The target is 3-keto-steroid reductase, an enzyme of sterol biosynthesis, here from a bony vertebrate and possibly representing only part of the protein. Its binding site combines an exposed β-strand edge with largely hydrophobic helices and loops.

Target sequence: MEKVILVTGANSGIGLALCERLLYEDSQLQLCLACRNMQRAEAARSALLTSHPDAQIDLLHLDVGSVRSVLHAAHKVKARYNRLDYLYLNAGIMPNPQIDIKAFFKGLFSR

Starting 70-residue minibinder: QKLVFILGGLRVIAERLSKDTLRVRFYPDEDIRDLKVVIVAPNDGEVKEVEIDIDDLEPGEVEEVEIDLN

Computed backbone of the complex, before any changes:
């Protein structure tokens, strides 16, 4: 059974290098690139396919700073995949301590 | 400081407790099985990858992990 891996921030230097490593380690995995900028996401996919022509690479628009974007992406993931084996949280999860990032909705963690 | 990530029936809340310590909480809205969450975070000018294994987590169960970024 092929592994399904979602990588946030995949079009960055760190994210792209991670994706190259993942595909090198398992050429049969299903990779989903979750990116804010879809033009850069297409470029990242093309670069990965140059190195890994048989790779299975989906794109997903995801802006971690937007609750609407996150909820929309979640619906797409559930519709497209039966399972998610790895979730790489690369974008926006470690803010500068002087910057307060508040994301939430459904009233679940209001301060 | 908190970052909330919602994907595929799982809410992930990461909170920085100190320079080197991160607390991650998982709030499932459906059964989660055999998911590996890898936190990719900068610390002291380096990029750290920390793997968290979620074996079985049922809706309403809260899983909490504290991560040493050193």
């Amino acid at each position: 059974m092929e592994k399904v891996i979602l990588v946030t921030g995949a079009n960055s230097g760190i994210g792209l290098a991670l994706c190259e490593r993942l595909l090198y380690e398992d050429s049969q995995l299903q990779l989903c690139l979750a990116c804010r900028n879809m033009q850069r996401a297409e470029a990242a996919r093309s670069a990965l396919l140059t190195s890994h022509p048989d790779a299975q690479i989906d794109l997903l628009h995801l802006d971690v700073g937007s609750v609407r974007s996150v909820l929309h992406a979640a619906h797409k993931v559930k519709a497209r995949y039966n399972r998610l084996d790895y979730l790489y949280l690369n974008a926006g999860i470690m803010p500068n301590p002087q910057i307060d990032i508040k994301a939430f909705f459904k009233g679940l963690f209001s301060r | 400081q908190k970052l909330v990530f919602i994907l595929g029936g799982l809410r992930v809340i990461a909170e920085r407790l100190s320079k080197d310590t991160l607390r991650v909480r998982f709030y499932p809205d459906e059964d989660i099985r055999d998911l590996k969450v890898v936190i990719v975070a900068p610390n002291d000018g380096e990029v750290k990858e920390v793997e968290i294994d979620i074996d079985d987590l049922e809706p309403g169960e809260v899983e909490e992990v504290e991560i040493d970024l050193n």

The binder's fourth strand pairs with the target's edge, with Lys36, Val38 and Val40 forming backbone hydrogen bonds to target Asp85, Leu87 and Leu89. Its first strand supplies hydrophobic packing, while binder Glu30 and Glu49 form salt bridges with target Lys78 and Arg21, respectively.

All structures and binding effects described here are computed, not measured. Each mutant is made from, and compared with, the working design, meaning the best one so far.

## Mutant 1: position 51

The substitution p.Glu51Asp is predicted to be deleterious. Glu51, in the binder's fifth strand, only grazes target Tyr86, yet shortening it by a methylene group leaves the binder without a reliably modelled pose. So marginal a contact does not explain the result.

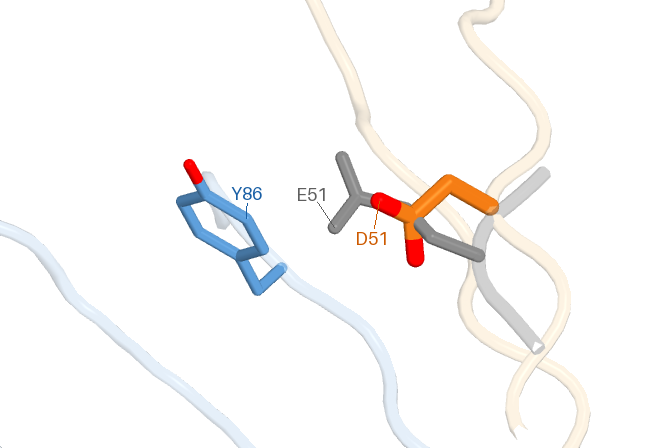
The p.Glu51Asp substitution beside target Tyr86, with the old side chain in gray, the new one in orange and the target in blue. Each close-up shows one of several predicted models, with close polar atoms joined by dashes; the text goes by what most predictions agree on, which may be fewer bonds.

## Mutant 2: position 35

For p.Leu35His, the prediction is deleterious. In the fourth strand, Leu35 rests against target Leu84, Asp85 and Tyr86; with histidine, the binder's placement becomes uncertain. A polar ring may be a poor replacement for aliphatic packing beside the paired strands.

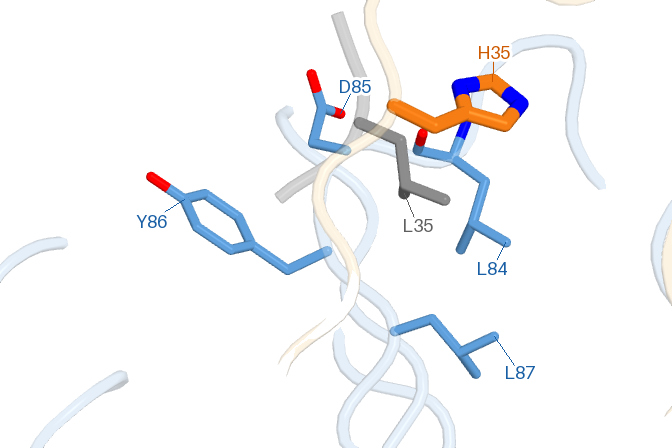
The p.Leu35His substitution with target Leu84, Asp85, Tyr86 and Leu87.

## Mutant 3: position 2

The first-strand substitution p.Lys2Pro is predicted to be neutral and is not kept. The pose shifts, but neither residue holds a steady target contact. This may explain why proline, normally awkward in a strand, is tolerated here.

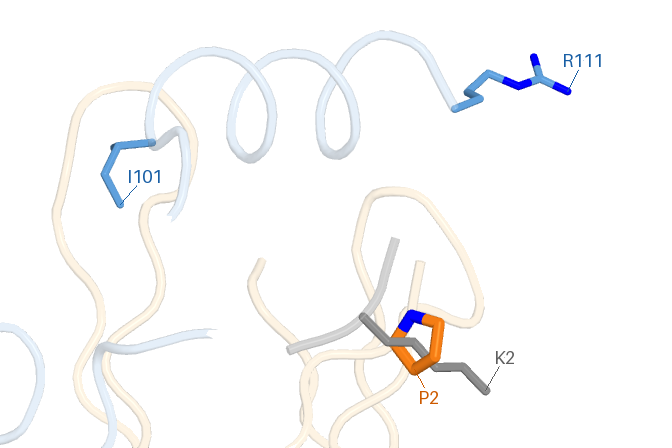
The p.Lys2Pro substitution, shown with target Ile101 and Arg111.

## Mutant 4: positions 30 and 36

Together, p.Glu30Asp + p.Lys36Tyr are predicted to be deleterious. The first shortens the loop residue that pairs with target Lys78, and the second puts a bulky ring where lysine lies against target Tyr86. No dependable pose emerges, and either substitution could be responsible.

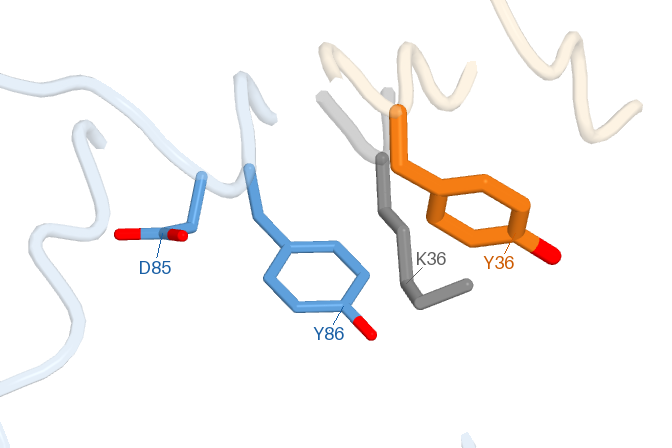
The p.Lys36Tyr substitution with target Asp85 and Tyr86.

## Mutant 5: positions 35 and 38

A deleterious effect is predicted for p.Leu35Arg + p.Val38Ile. Arginine brings charge to the position facing target Leu84, while isoleucine enlarges the side chain against target Tyr88. The mutant cannot be placed with confidence, and the two effects cannot be separated.

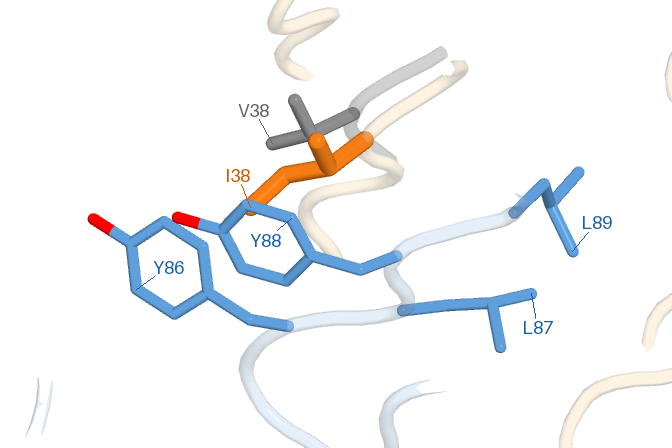
The p.Val38Ile substitution overlaid on the working design's pose, with target Tyr86 through Leu89.

## Mutant 6: position 51

The prediction for p.Glu51Leu is neutral, so the starting sequence remains the working design. Although the pose shifts, leucine brushes target Tyr86 much as glutamate does. Negative charge therefore seems dispensable here, and the result with aspartate remains unexplained.

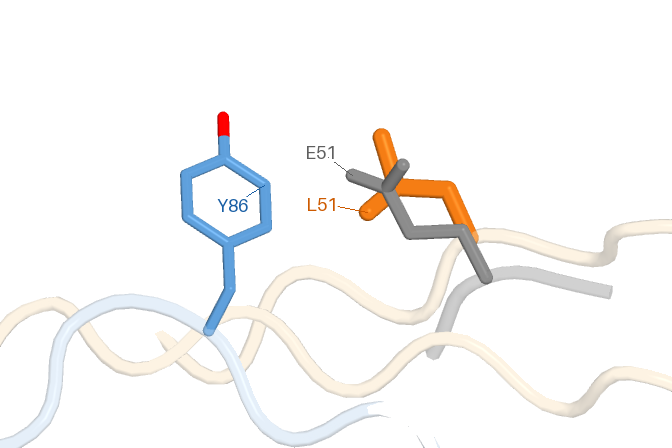
The p.Glu51Leu substitution beside target Tyr86.

## Mutant 7: positions 36 and 38

The pair p.Lys36Asn + p.Val38Tyr is predicted to be deleterious. Both original residues hydrogen-bond to the target's backbone, and they lie against its Tyr86 and Tyr88, respectively. The mutant has no well-defined pose, perhaps because asparagine favors strands less or because tyrosine crowds its neighbors.

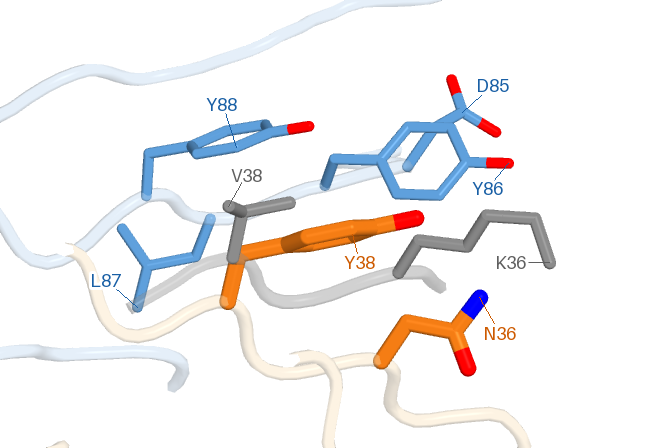
The p.Lys36Asn + p.Val38Tyr substitutions with target Asp85 through Tyr88.

## Mutant 8: positions 6 and 11

The combination p.Ile6Tyr + p.Arg11Leu is predicted to be beneficial and becomes the working design. In the first strand, Ile6 contacts target Val70 and Leu71; the larger tyrosine keeps Leu71 and reaches Ala74, Phe104 and Leu108. In the second strand, Arg11 has no steady partner, whereas leucine meets target Phe104.

The pose also shifts: binder Lys2 hydrogen-bonds to the backbone of target Met94, binder Val4 packs against that methionine, and binder Ile13 meets target Ile101. Engaging the hydrophobic helix around Phe104 plausibly accounts for the gain, though this mutant cannot apportion the credit.

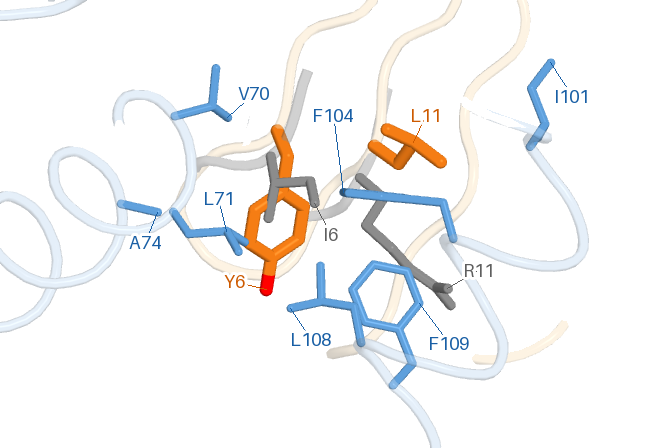
The p.Ile6Tyr + p.Arg11Leu substitutions with target Val70, Leu71, Ala74, Phe104 and Leu108.

## Mutant 9: positions 1 and 5

For p.Gln1Ser + p.Phe5Ile, the predicted effect is beneficial, and both are carried forward. Terminal Gln1 lies against target Ile93, whereas serine only skims Met94, Pro95 and Asn96. In the first strand, isoleucine keeps phenylalanine's contact with target Leu89 but exchanges Thr8, Leu62 and Leu87 for Val64.

Binder Leu3 gains target Val64 and Met94, and binder Leu11 gains Phe105. Meanwhile, binder Lys2 and Val4 release Met94, and Tyr6 leaves target Leu71. The strand may fit better overall, but neither substitution is isolated.

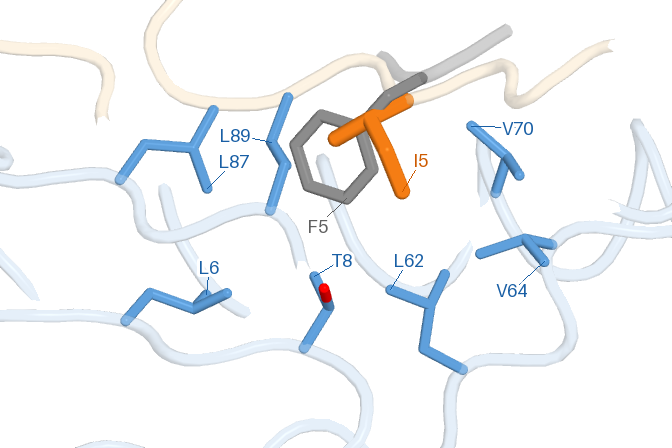
The p.Phe5Ile substitution with target Thr8, Leu62, Val64, Leu87 and Leu89.

## Mutant 10: position 11

The reversion p.Leu11Arg is predicted to be deleterious. Leucine sits against target Ile101, Phe104 and Phe105, while arginine finds no lasting contact. Among other adjustments, binder Ile13 loses Ile101. This single substitution suggests that a nonpolar side chain at position 11 contributes in its own right.

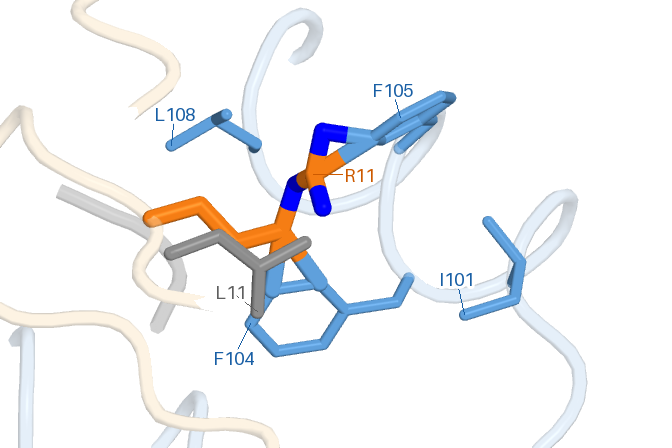
The p.Leu11Arg substitution with target Ile101, Phe104, Phe105 and Leu108.

## Mutant 11: position 7

A beneficial effect is predicted for p.Leu7Met, which joins the working design. This first-strand leucine contacts target Leu6, Ala74 and Val77; methionine retains them and adds Ala73 and Leu87. Its longer, unbranched chain probably fits better between helix and sheet, although binder Leu3 and Leu22 lose target Met94.

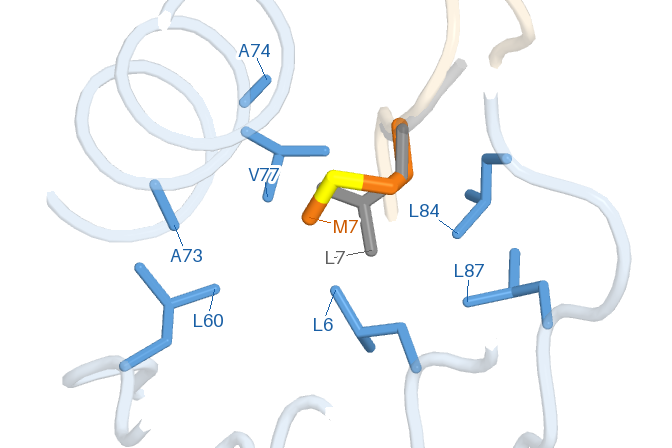
The p.Leu7Met substitution with target Leu6, Ala73, Ala74, Val77 and Leu87.

## Mutant 12: position 14

The substitution p.Ala14Val is predicted to be strongly beneficial and is retained. Alanine, in the second strand, scarcely reaches target Ile93, whereas valine packs against Met94. Binder Leu3 also regains Met94, and binder Lys2 forms a backbone hydrogen bond with target Pro95. The added nonpolar bulk may help seat both strands against this loop.

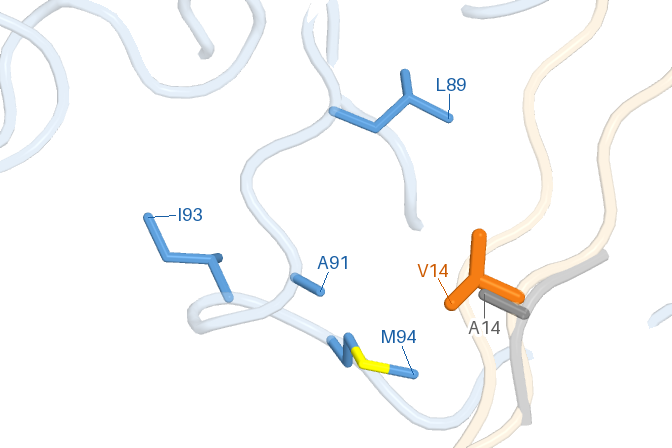
The p.Ala14Val substitution with target Leu89, Ala91, Ile93 and Met94.

## Mutant 13: positions 35 and 39

With p.Leu35Tyr + p.Ile39Phe, the prediction is strongly deleterious. Aromatic rings replace the fourth-strand aliphatic side chains that meet target Leu84 through Tyr86 and target Leu89. No reliable pose results, possibly because one or both rings obstruct strand pairing.

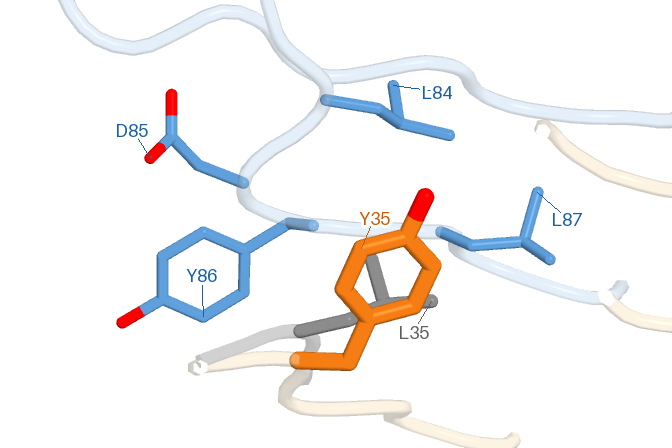
The p.Leu35Tyr substitution overlaid on the working design's pose, with target Leu84 through Leu87.

## Mutant 14: position 6

The reversion p.Tyr6Ile is predicted to be strongly deleterious. Isoleucine keeps target Phe104 and picks up Val70, but loses Ala74 and Leu108. Binder Met7 also trades target Leu6 and Ala73 for Leu84, and the hydrogen bond to target Pro95 disappears. Tyrosine's ring appears to span the two helices more effectively.

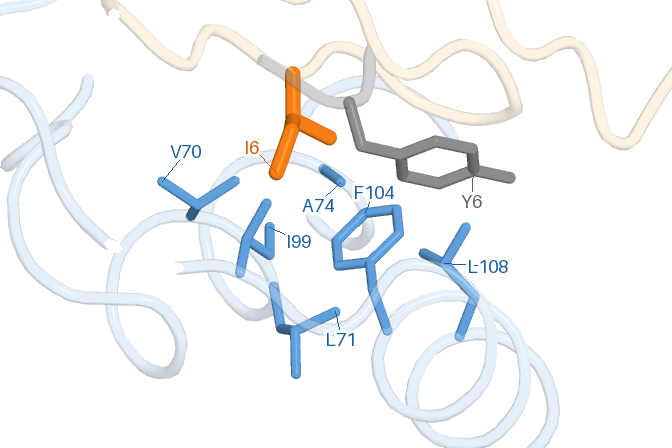
The p.Tyr6Ile substitution with target Val70, Ala74, Phe104 and Leu108.

## Mutant 15: positions 1 and 2

The predicted effect of p.Ser1Tyr + p.Lys2Tyr is deleterious. Tyr1 packs against target Met94, which serine only skims, and Tyr2 reaches target Ile101. However, position 2 loses its backbone bond to target Pro95, and binder Val14 loses Met94. These losses may outweigh the new packing here and elsewhere.

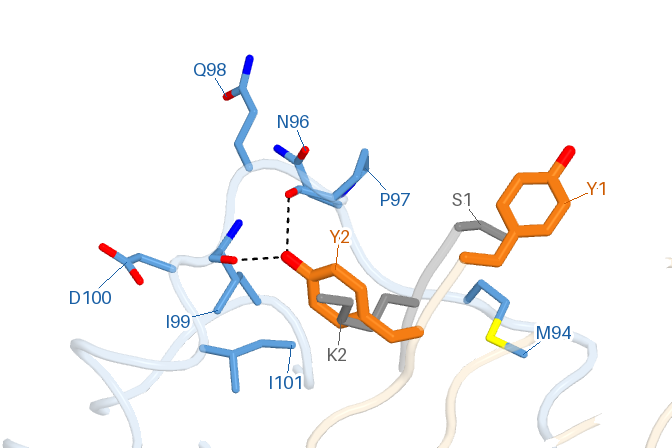
The p.Ser1Tyr + p.Lys2Tyr substitutions with target Met94 and Asn96 through Ile101.

## Mutant 16: positions 36 and 39

Combining p.Lys36Tyr + p.Ile39Leu is predicted to be strongly deleterious. Lys36 pairs with target Asp85 and Leu87, and Ile39 rests on target Leu89; the mutant's placement is uncertain. Tyr36 also occurs in mutant 4, but never alone, so the loss of β-branching at position 39 could matter too.

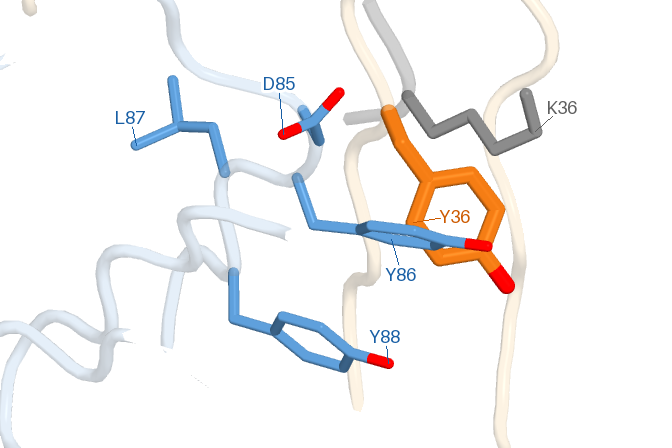
The p.Lys36Tyr substitution overlaid on the working design's pose, with target Asp85 through Tyr88.

## Mutant 17: positions 1 and 11

For p.Ser1Asp + p.Leu11Glu, a strongly deleterious effect is predicted. Asp1 settles against target Pro95, while Glu11 exchanges leucine's packing on target Phe104 and Phe105 for a salt bridge with Arg111. Binder Lys2, Val4 and Tyr6 lose target Pro95, Ile99 and Phe104, respectively. The ion pair apparently cannot compensate, though either substitution may contribute to the losses.

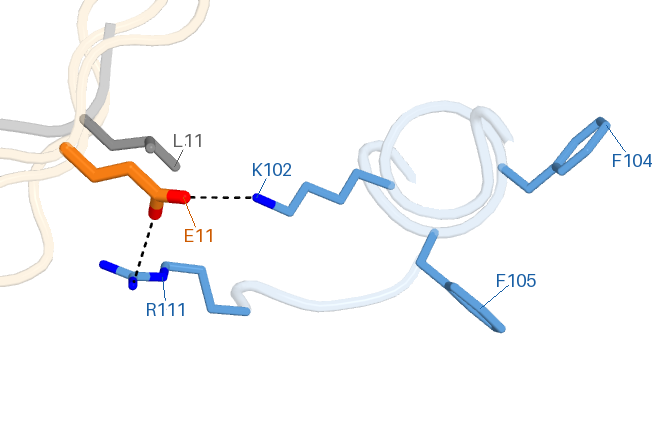
The p.Leu11Glu substitution with target Lys102, Phe104, Phe105 and Arg111.

## The resulting design

The best design is mutant 12, which carries p.Gln1Ser + p.Phe5Ile + p.Ile6Tyr + p.Leu7Met + p.Arg11Leu + p.Ala14Val. Its interface is modelled confidently, and the substitutions together are predicted to be strongly beneficial relative to the start.

Final sequence: SKLVIYMGGLLVIVERLSKDTLRVRFYPDEDIRDLKVVIVAPNDGEVKEVEIDIDDLEPGEVEEVEIDLN

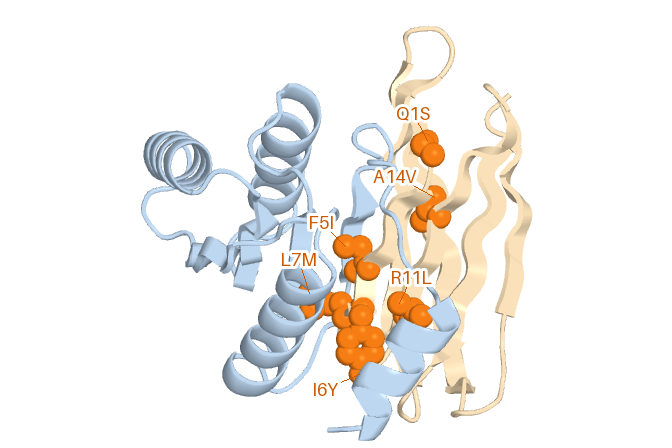
The final complex, with the target in pale blue, the binder in pale orange and side chains that differ from the start as orange spheres.

The predictions favor a binder that pairs with the target's strand edge and covers the adjacent hydrophobic surface. Binder residues 35 to 40 supply the pairing, with leucine at 35, lysine at 36 and β-branched aliphatic residues thereafter. Binder Glu30 and Glu49 retain their salt bridges, although their individual value is untested.

On the hydrophobic surface, single substitutions support an aromatic tyrosine at binder position 6 to span the helices, a flexible methionine at 7 between helix and sheet, a nonpolar leucine at 11 against target Phe104 and Phe105, and valine at 14 against target Met94. Ser1 and Ile5 are supported only as a pair.

The predictions disfavor charge at position 11, aspartate at 51, and changes that sacrifice the backbone bond to target Pro95. They also argue for leaving the fourth strand intact: every mutant that alters it lacks a reliable pose, although only p.Leu35His is tested alone.